# Side-chain changes in a minibinder for ribosome-binding factor A

The target is ribosome-binding factor A from the Terrabacteria group.

Target sequence: MSIKTERLANLLVKEISSILMTEIKDEDIKFVTITHLDLSSDLSYAKVYCTVLNDENRDKCIHDLNGAKGFIRSELMKRKLEMRKIPELNFVFDESIDYGNKIEKIIKEIHEND

Starting binder: SEEAERLMAVIRENAEDVKEIAREQYQVALEQSDRLGMSKEAIRAKLRRTLAVRERYAEGELREVERAAQ

Computed backbone of the complex, before any changes:
């Protein structure tokens, strides 16, 4: 992790969140929150972690969100961000929102079997 | 260093901005809860969990920047 990469990742989280709120009209992806972003060191690729409002529609929401990634990237370009290039985006569900307790249970079971 | 302090300020500000965006989106969802087929309690609970996750990531980022600056 570098300070430059961390700064750029934070900038992207803020700007993508703004685009989702102000520019997206698709009801399926309107209620998505960006929780964090992993930016590759060469700045060409960003994995964007998000949560969704309704877990029953999670897979469809993520699919539709990735279908909109070209539009979102175009909106990022319009904002003239302090970046040499805008990375390719891949939206994924942030499993930490649902699996924190389950993961802790599994870790505890592993330790108990030691 | 001055650069690390500026980054920490940006991290804090962006965390608050992202959380405010989420609150605004969820206010719309609360107003549409019948159409969405979700109880207002379920919508509020999801917002609380979502805000907590975002805050946890921001706290981790701040710790990493502080450690790197020392």
């Amino acid at each position: 992790m570098s300070i430059k990469t961390e700064r750029l990742a934070n900038l992207l989280v803020k700007e993508i969140s703004s685009i989702l709120m102000t520019e997206i009209k698709d009801e399926d992806i309107k209620f998505v929150t960006i929780t964090h972003l992993d930016l590759s060191s060469d700045l060409s690729y960003a994995k964007v972690y998000c949560t969704v409002l309704n877990d029953e529609n999670r897979d469809k929401c993520i699919h539709d969100l990735n279908g909109a990634k070209g539009f979102i990237r175009s909106e990022l370009m319009k904002r003239k961000l302090e970046m040499r290039k805008i990375p390719e985006l891949n939206f994924v569900f942030d499993e930490s929102i649902d699996y924190g307790n389950k993961i802790e249970k599994i870790i505890k079971e592993i330790h108990e079997n030691d | 260093s001055e650069e690390a302090e500026r980054l920490m300020a940006v991290i804090r500000e962006n965390a608050e901005d992202v959380k405010e965006i989420a609150r605004e989106q969820y206010q719309v969802a609360l107003e549409q809860s019948d159409r969405l087929g979700m109880s207002k309690e379920a919508i509020r609970a999801k917002l609380r969990r979502t805000l907590a996750v975002r805050e946890r990531y921001a706290e981790g980022e701040l710790r990493e920047v502080e450690r790197a600056a020392q």

All structures and changes in binding described here are computed predictions, not laboratory measurements.

## Trial 1: Arg49 to Tyr, Tyr57 to Thr

The starting binder is the first parent. In its second helix, Arg49 lies against target Ile97 and hydrogen-bonds to its backbone, while Tyr57 touches target Thr35, His36 and Asp94, hydrogen-bonding to the last.

The pair ranks far worse. Tyr49 keeps Ile97 and bonds to the Asp94 backbone, but Thr57 reaches only His36. Threonine probably cannot cover the surface the ring did, though either change could be responsible.

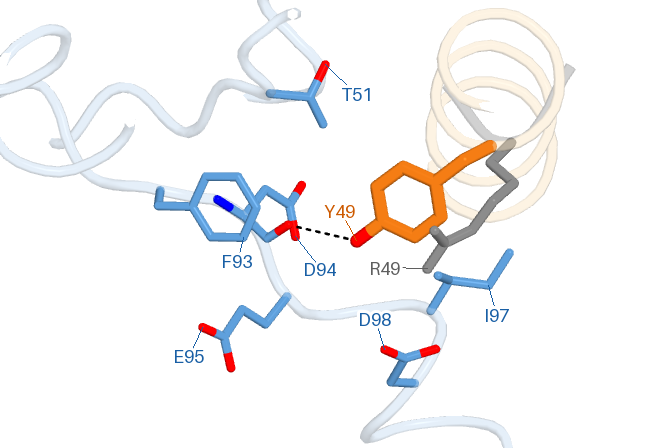
Arg49 to Tyr near target Asp94 and Ile97, with the old side chain gray, the new one orange and target residues blue. Only one of the repeated predictions is pictured each time, with dashes for its possible hydrogen bonds; the discussion ignores those that don't recur across predictions.

## Trial 2: Leu36 to Val

Leu36, late in the binder's first helix, rests against Phe31 in a target loop.

Computed binding is essentially unchanged, so the parent stays. Val36 meets target Leu53 instead, and its backbone hydrogen-bonds to Asn54. These contacts may offset the loss of Phe31 and of polar links elsewhere.

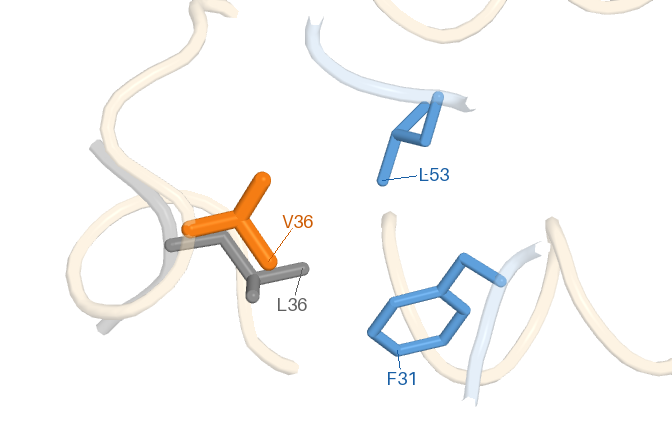
Leu36 to Val, with target Phe31 and Leu53.

## Trial 3: Val53 to Leu

Val53, in the binder's second helix, sits against target Thr35 and Ile97.

The variant ranks about level and is not kept. Leu53 retains both neighbors and adds target Ser96, to which binder Tyr57 now hydrogen-bonds. The site seems to accept a larger aliphatic group without rewarding it.

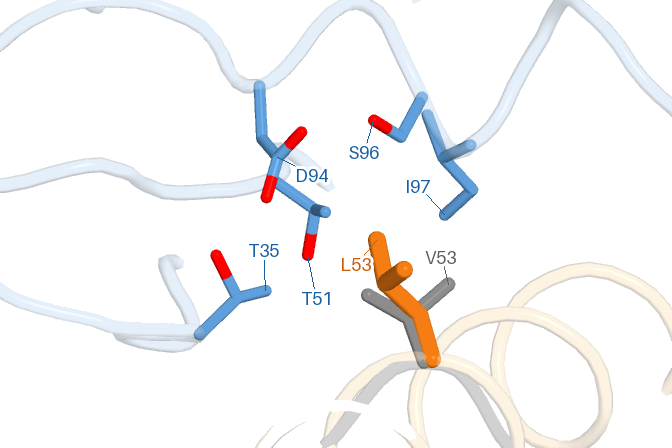
Val53 to Leu, with target Thr35, Ser96 and Ile97.

## Trial 4: Leu7 to Ile, Tyr26 to Asn

Both positions are in the binder's first helix. Leu7 contacts target Ile3, Glu6 and Arg7, and Tyr26 leans on target Leu53.

There is no clear predicted gain or loss, and the parent stands. Ile7 keeps Ile3 and Arg7, while Asn26 has no steady partner. New contacts from binder Asp17 and Val18 to target Lys14 may compensate.

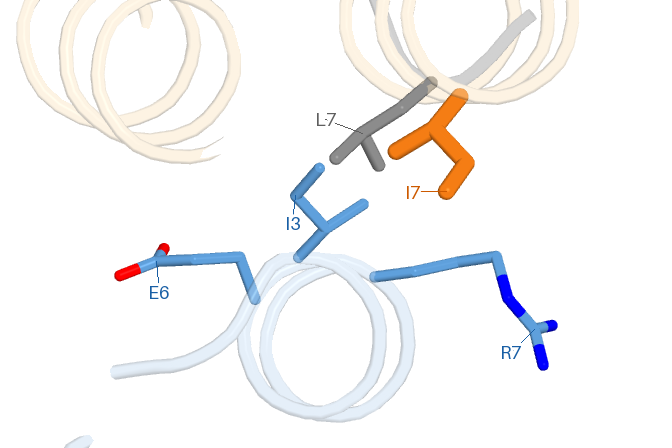
Leu7 to Ile, with target Ile3, Glu6 and Arg7.

## Trial 5: Leu7 to Asn, Tyr26 to Glu

The same binder residues change, Leu7 beside target Ile3, Glu6 and Arg7, and Tyr26 beside target Leu53.

This time computed binding goes down. Asn7 only grazes Ile3 and Arg7, Glu26 finds no lasting contact, and binder Lys46 loses its bond to the target Val52 backbone. Giving up nonpolar contact at both sites may be the cost, but their shares cannot be separated.

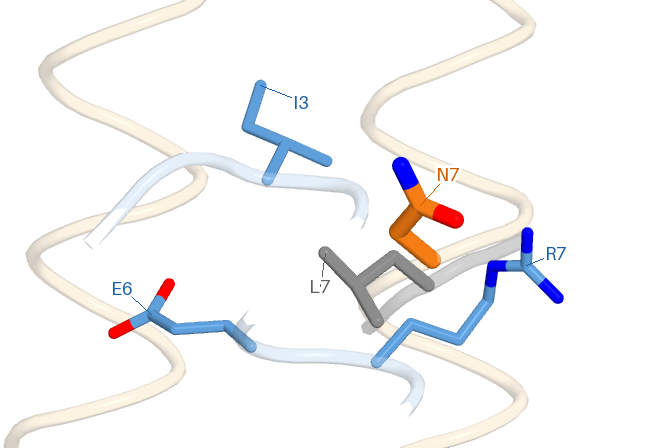
Leu7 to Asn, with target Ile3, Glu6 and Arg7.

## Trial 6: Gln25 to Phe

Gln25, in the binder's first helix, touches target Met21 and hydrogen-bonds to the backbones of Lys30 and Val32.

The modelled interaction gets much stronger, and this variant becomes the parent. Phe25 lies across target Ser17, Leu20 and Met21. Binder Arg49 and Arg54 gain hydrogen bonds to target Asn101 and the Thr35 backbone, respectively. Burying a ring against this largely nonpolar patch probably outweighs the lost glutamine bonds.

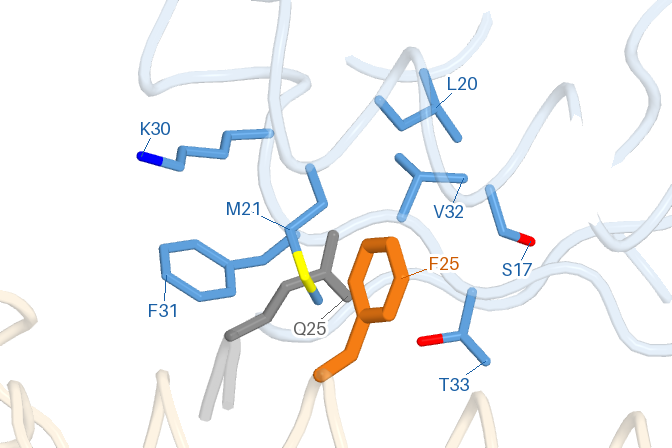
Gln25 to Phe, with target Ser17, Leu20, Met21, Lys30 and Val32.

## Trial 7: Phe25 to Met, Arg49 to Met

Binder Phe25 covers target Ser17, Leu20 and Met21. Binder Arg49 runs along target Ile97 and Asn101, hydrogen-bonding to the latter.

The result is a predicted loss. Met25 keeps Met21 but shifts toward target Phe31 and Val32. Met49 keeps both neighbors without the hydrogen bond. Either the missing ring or the missing bond could explain the drop.

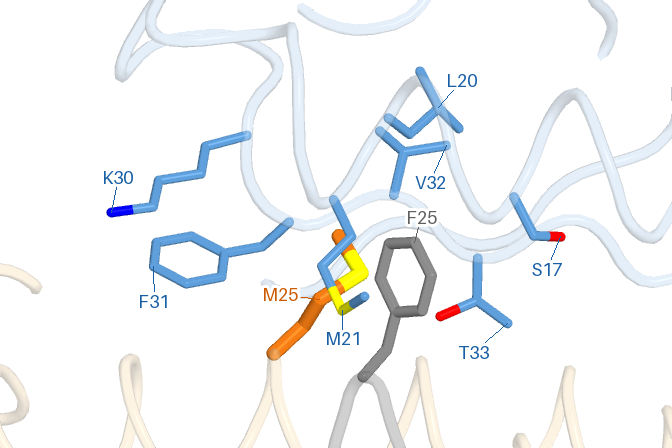
Phe25 to Met, with target Ser17, Leu20, Met21, Phe31 and Val32.

## Trial 8: Tyr26 to Asn

Binder Tyr26, which rests on target Leu53, now changes alone.

This is computed to be strongly unfavorable. Asn26 makes no stable contact, and binder Ile43 also loses Leu53. The ring likely helps hold a hydrophobic cluster together. The same change was tolerated alongside Ile7 in the Gln25 parent, so its cost appears to depend on the rest of the interface.

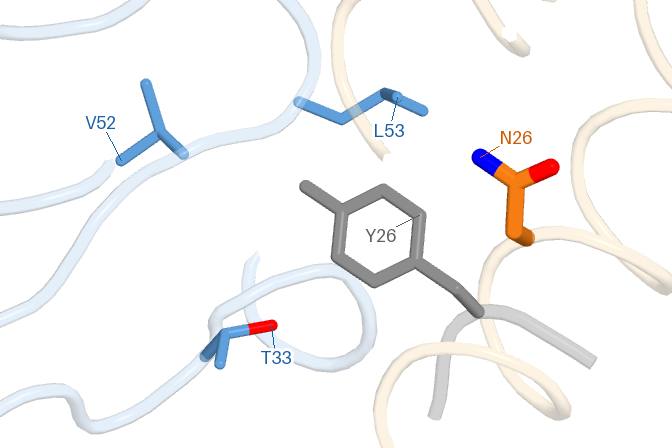
Tyr26 to Asn, with target Thr33, Val52 and Leu53.

## Trial 9: Ile21 to Glu, Glu24 to Arg

In the parent's first helix, Ile21 contacts target Lys14 and Glu24 contacts target Met21.

Computed binding falls sharply. Glu21 moves next to Met21, Arg24 merely brushes that residue, and binder Arg54 loses its bond to the target Thr35 backbone. A carboxylate may be poorly suited to this nonpolar surface, although neither change is isolated.

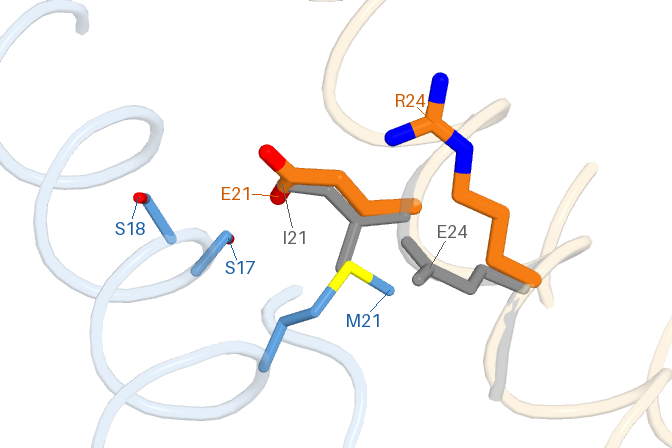
Ile21 to Glu and Glu24 to Arg near target Ser17, Ser18 and Met21, with the old binder laid onto the new pose.

## Trial 10: Ile21 to Pro, Arg54 to Asp

Binder Ile21 touches target Lys14. On the other helix, Arg54 lies against target Thr35 and hydrogen-bonds to its backbone.

The variant ranks far below the parent. Its placement on the target is too uncertain to describe contacts. Proline lacks the backbone NH that a helix needs, and aspartate cannot donate arginine's hydrogen bond, so both are plausible causes.

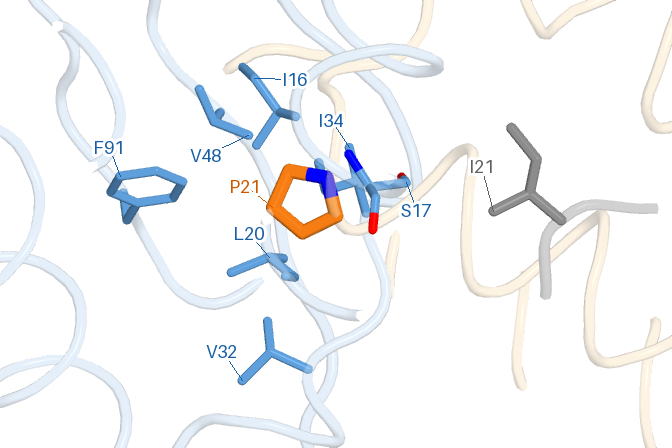
Ile21 to Pro near target Ser17, Leu20 and Val32, with the variant laid onto the parent's pose.

## Trial 11: Arg6 to Tyr, Glu24 to Ile

In the binder's first helix, Arg6 makes only glancing contact with target Ile3, and Glu24 lies against target Met21.

The predicted loss is large. Tyr6 just skims target Arg7, and Ile24 still meets Met21. These small differences in contact do not explain the outcome.

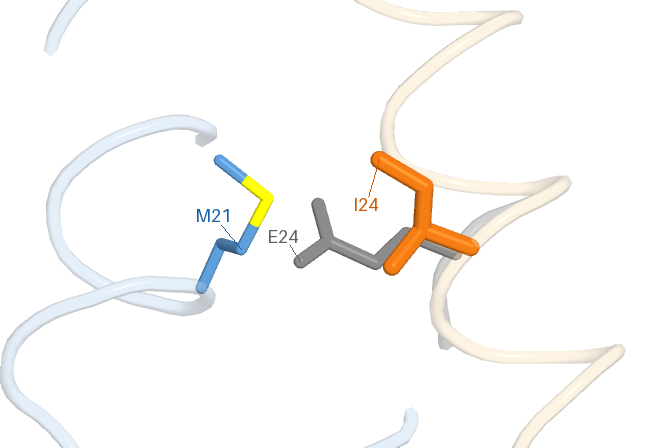
Glu24 to Ile beside target Met21, with the old binder laid onto the new pose.

## Trial 12: Phe25 to Tyr, Val28 to Asp

Binder Phe25 sits on target Ser17, Leu20 and Met21, and Val28, a turn further along, touches target Phe31.

The modelled interaction gets weaker. Tyr25 hydrogen-bonds to the target backbone at Leu20, Met21 and Lys30. Asp28 stays by Phe31 and forms a salt bridge with Lys30, while binder Arg35 loses its bridge to target Glu27. The new polar contacts may not repay the cost of shedding water from a hydroxyl and a carboxylate.

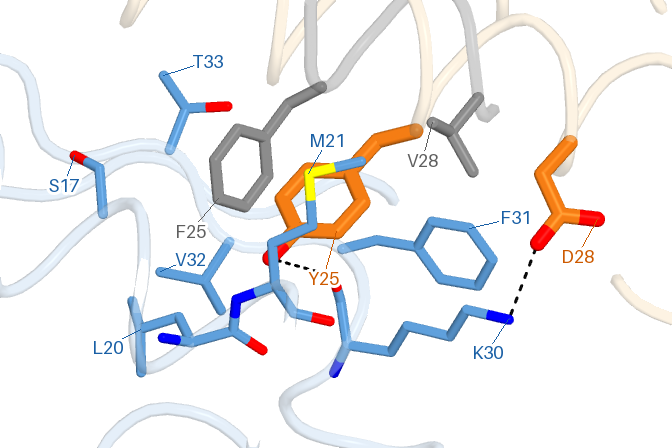
Phe25 to Tyr and Val28 to Asp, with target Leu20, Met21, Lys30 and Phe31.

## Trial 13: Phe25 to Gln, Glu61 to Gln

Binder Phe25 occupies the patch of target Ser17, Leu20 and Met21. Glu61, in the binder's second helix, touches target Met1 and lies close to the similarly charged Glu6.

The pair is computed to be favorable and becomes the parent. Gln25 touches Met21 and hydrogen-bonds to target Thr33 and the Val32 backbone. Gln61 keeps Met1 and hydrogen-bonds to Glu6.

Since position 25 has reverted, this design differs from the start only at 61, yet ranks far above it. That isolates Glu61 to Gln, which probably works by replacing repulsion with a hydrogen bond. Phe25 together with Gln61 is untested.

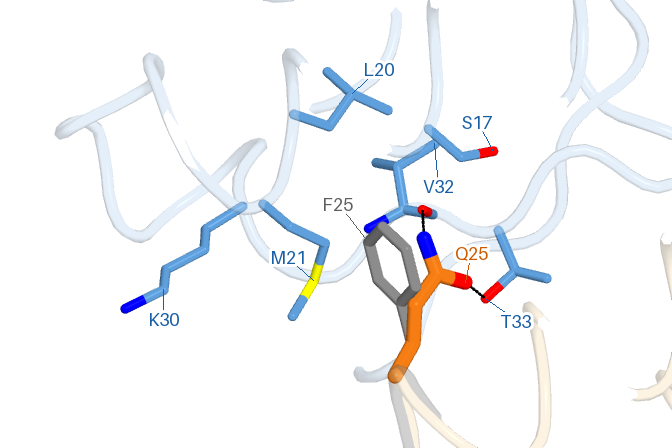
Phe25 to Gln, with target Met21, Val32 and Thr33.

## Trial 14: Leu7 to Gln

In this parent, binder Leu7 nestles against target Met1 and Ile3.

Computed binding holds about steady, and the change is not adopted. Gln7 keeps Ile3 and hydrogen-bonds to the Met1 backbone, while binder Ile11 and Gln61 lose touch with Met1. The new bond may roughly balance the lost packing.

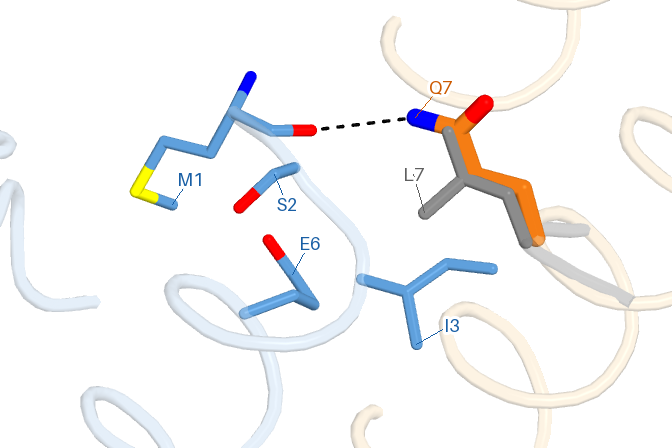
Leu7 to Gln, with target Met1 and Ile3.

## Trial 15: Arg56 to Tyr, Gln61 to Lys

In the binder's second helix, Arg56 hydrogen-bonds to the target Ser96 backbone. Gln61 touches target Met1 and bonds to Glu6.

The ranking is much the same, so the parent remains. Tyr56 reaches target Ile103, Ile106 and Ile107, and Lys61 forms a salt bridge with Glu6. This fits the idea that removing the negative charge at 61 matters most, though the two changes could be offsetting each other.

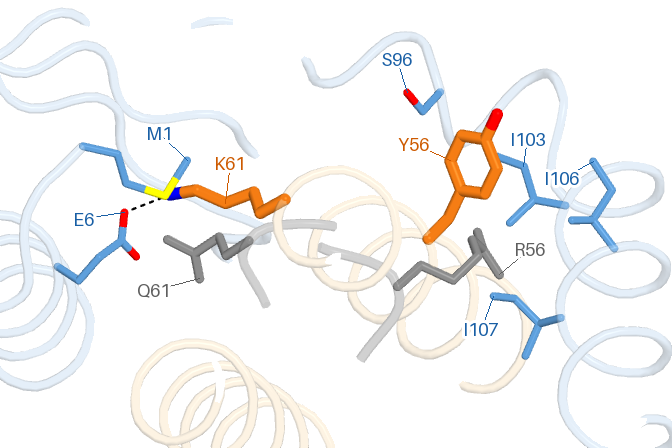
Arg56 to Tyr and Gln61 to Lys, with target Glu6, Ser96, Ile103, Ile106 and Ile107.

## Trial 16: Asn14 to Asp, Tyr57 to Leu

Asn14, in the binder's first helix, hydrogen-bonds to target Asn10 and the Glu6 backbone. Binder Tyr57 lies against target His36.

Computed binding goes down steeply. Asp14 keeps Asn10 but brings negative charge near Glu6, and binder Gln61 loses its bond to that residue. Leu57 still touches His36. Renewed repulsion is a likely cause, but losing the Tyr57 ring may contribute, as it may in trial 1.

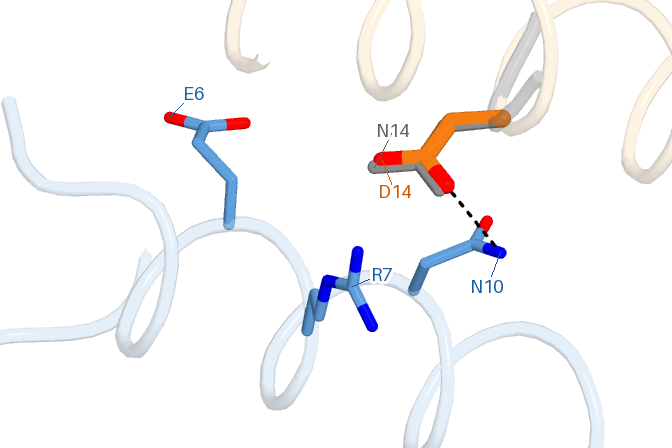
Asn14 to Asp, with target Glu6, Arg7 and Asn10.

## Trial 17: Glu64 to Gln

Glu64, toward the binder's C terminus, scarcely reaches target Met1.

The predicted effect is neutral, and the parent is retained. Gln64 settles against Met1, and binder Arg49 gains a salt bridge with target Glu104. Unlike Glu61, this glutamate has no evident charge conflict to relieve.

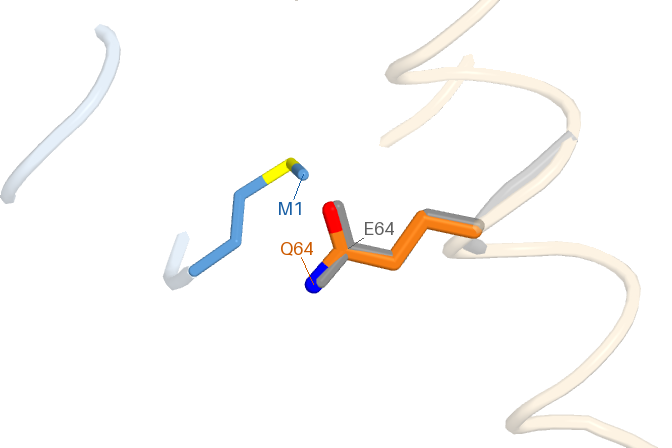
Glu64 to Gln beside target Met1.

## What the target asks of a binder

The best design comes from trial 13. It carries only Glu61 to Gln, ranks far better than the start and has a confidently predicted interface.

Final binder: SEEAERLMAVIRENAEDVKEIAREQYQVALEQSDRLGMSKEAIRAKLRRTLAVRERYAEGQLREVERAAQ

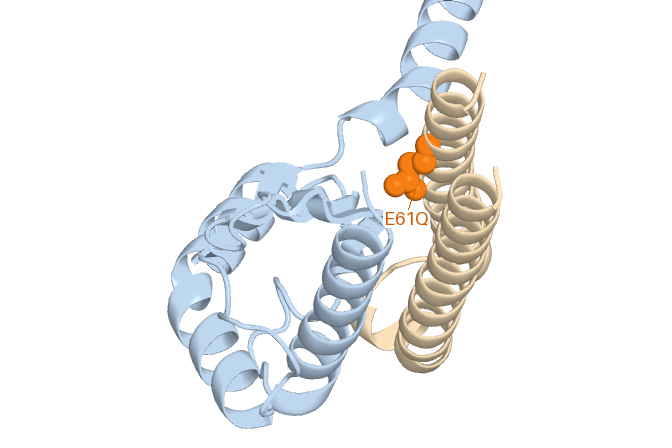
The final complex, with the target pale blue, the binder pale orange and the side chain that differs from the start as orange spheres.

The predictions favor uncharged hydrogen-bonding side chains near target Glu6: Gln at binder position 61, where Lys also appears acceptable, and Asn at 14. At position 25, Phe against target Leu20 and Met21 gives a large predicted gain while Glu61 is present, and the best design uses Gln to bond with the adjoining strand.

They also favor keeping the binder's hydrophobic cover over the target loops, with Tyr26 and Ile43 on Leu53 and Val28 on Phe31. Binder Ile21, Glu24, Arg49, Arg54 and Tyr57 are prudent to retain, though the evidence comes only from paired changes. Binder positions 7, 36, 53 and 64 allow some variation.

The modelled results argue against acidic residues near target Glu6, proline within the binder's first helix, and small polar replacements for Tyr26. An added hydrogen bond or salt bridge does not by itself ensure stronger predicted binding.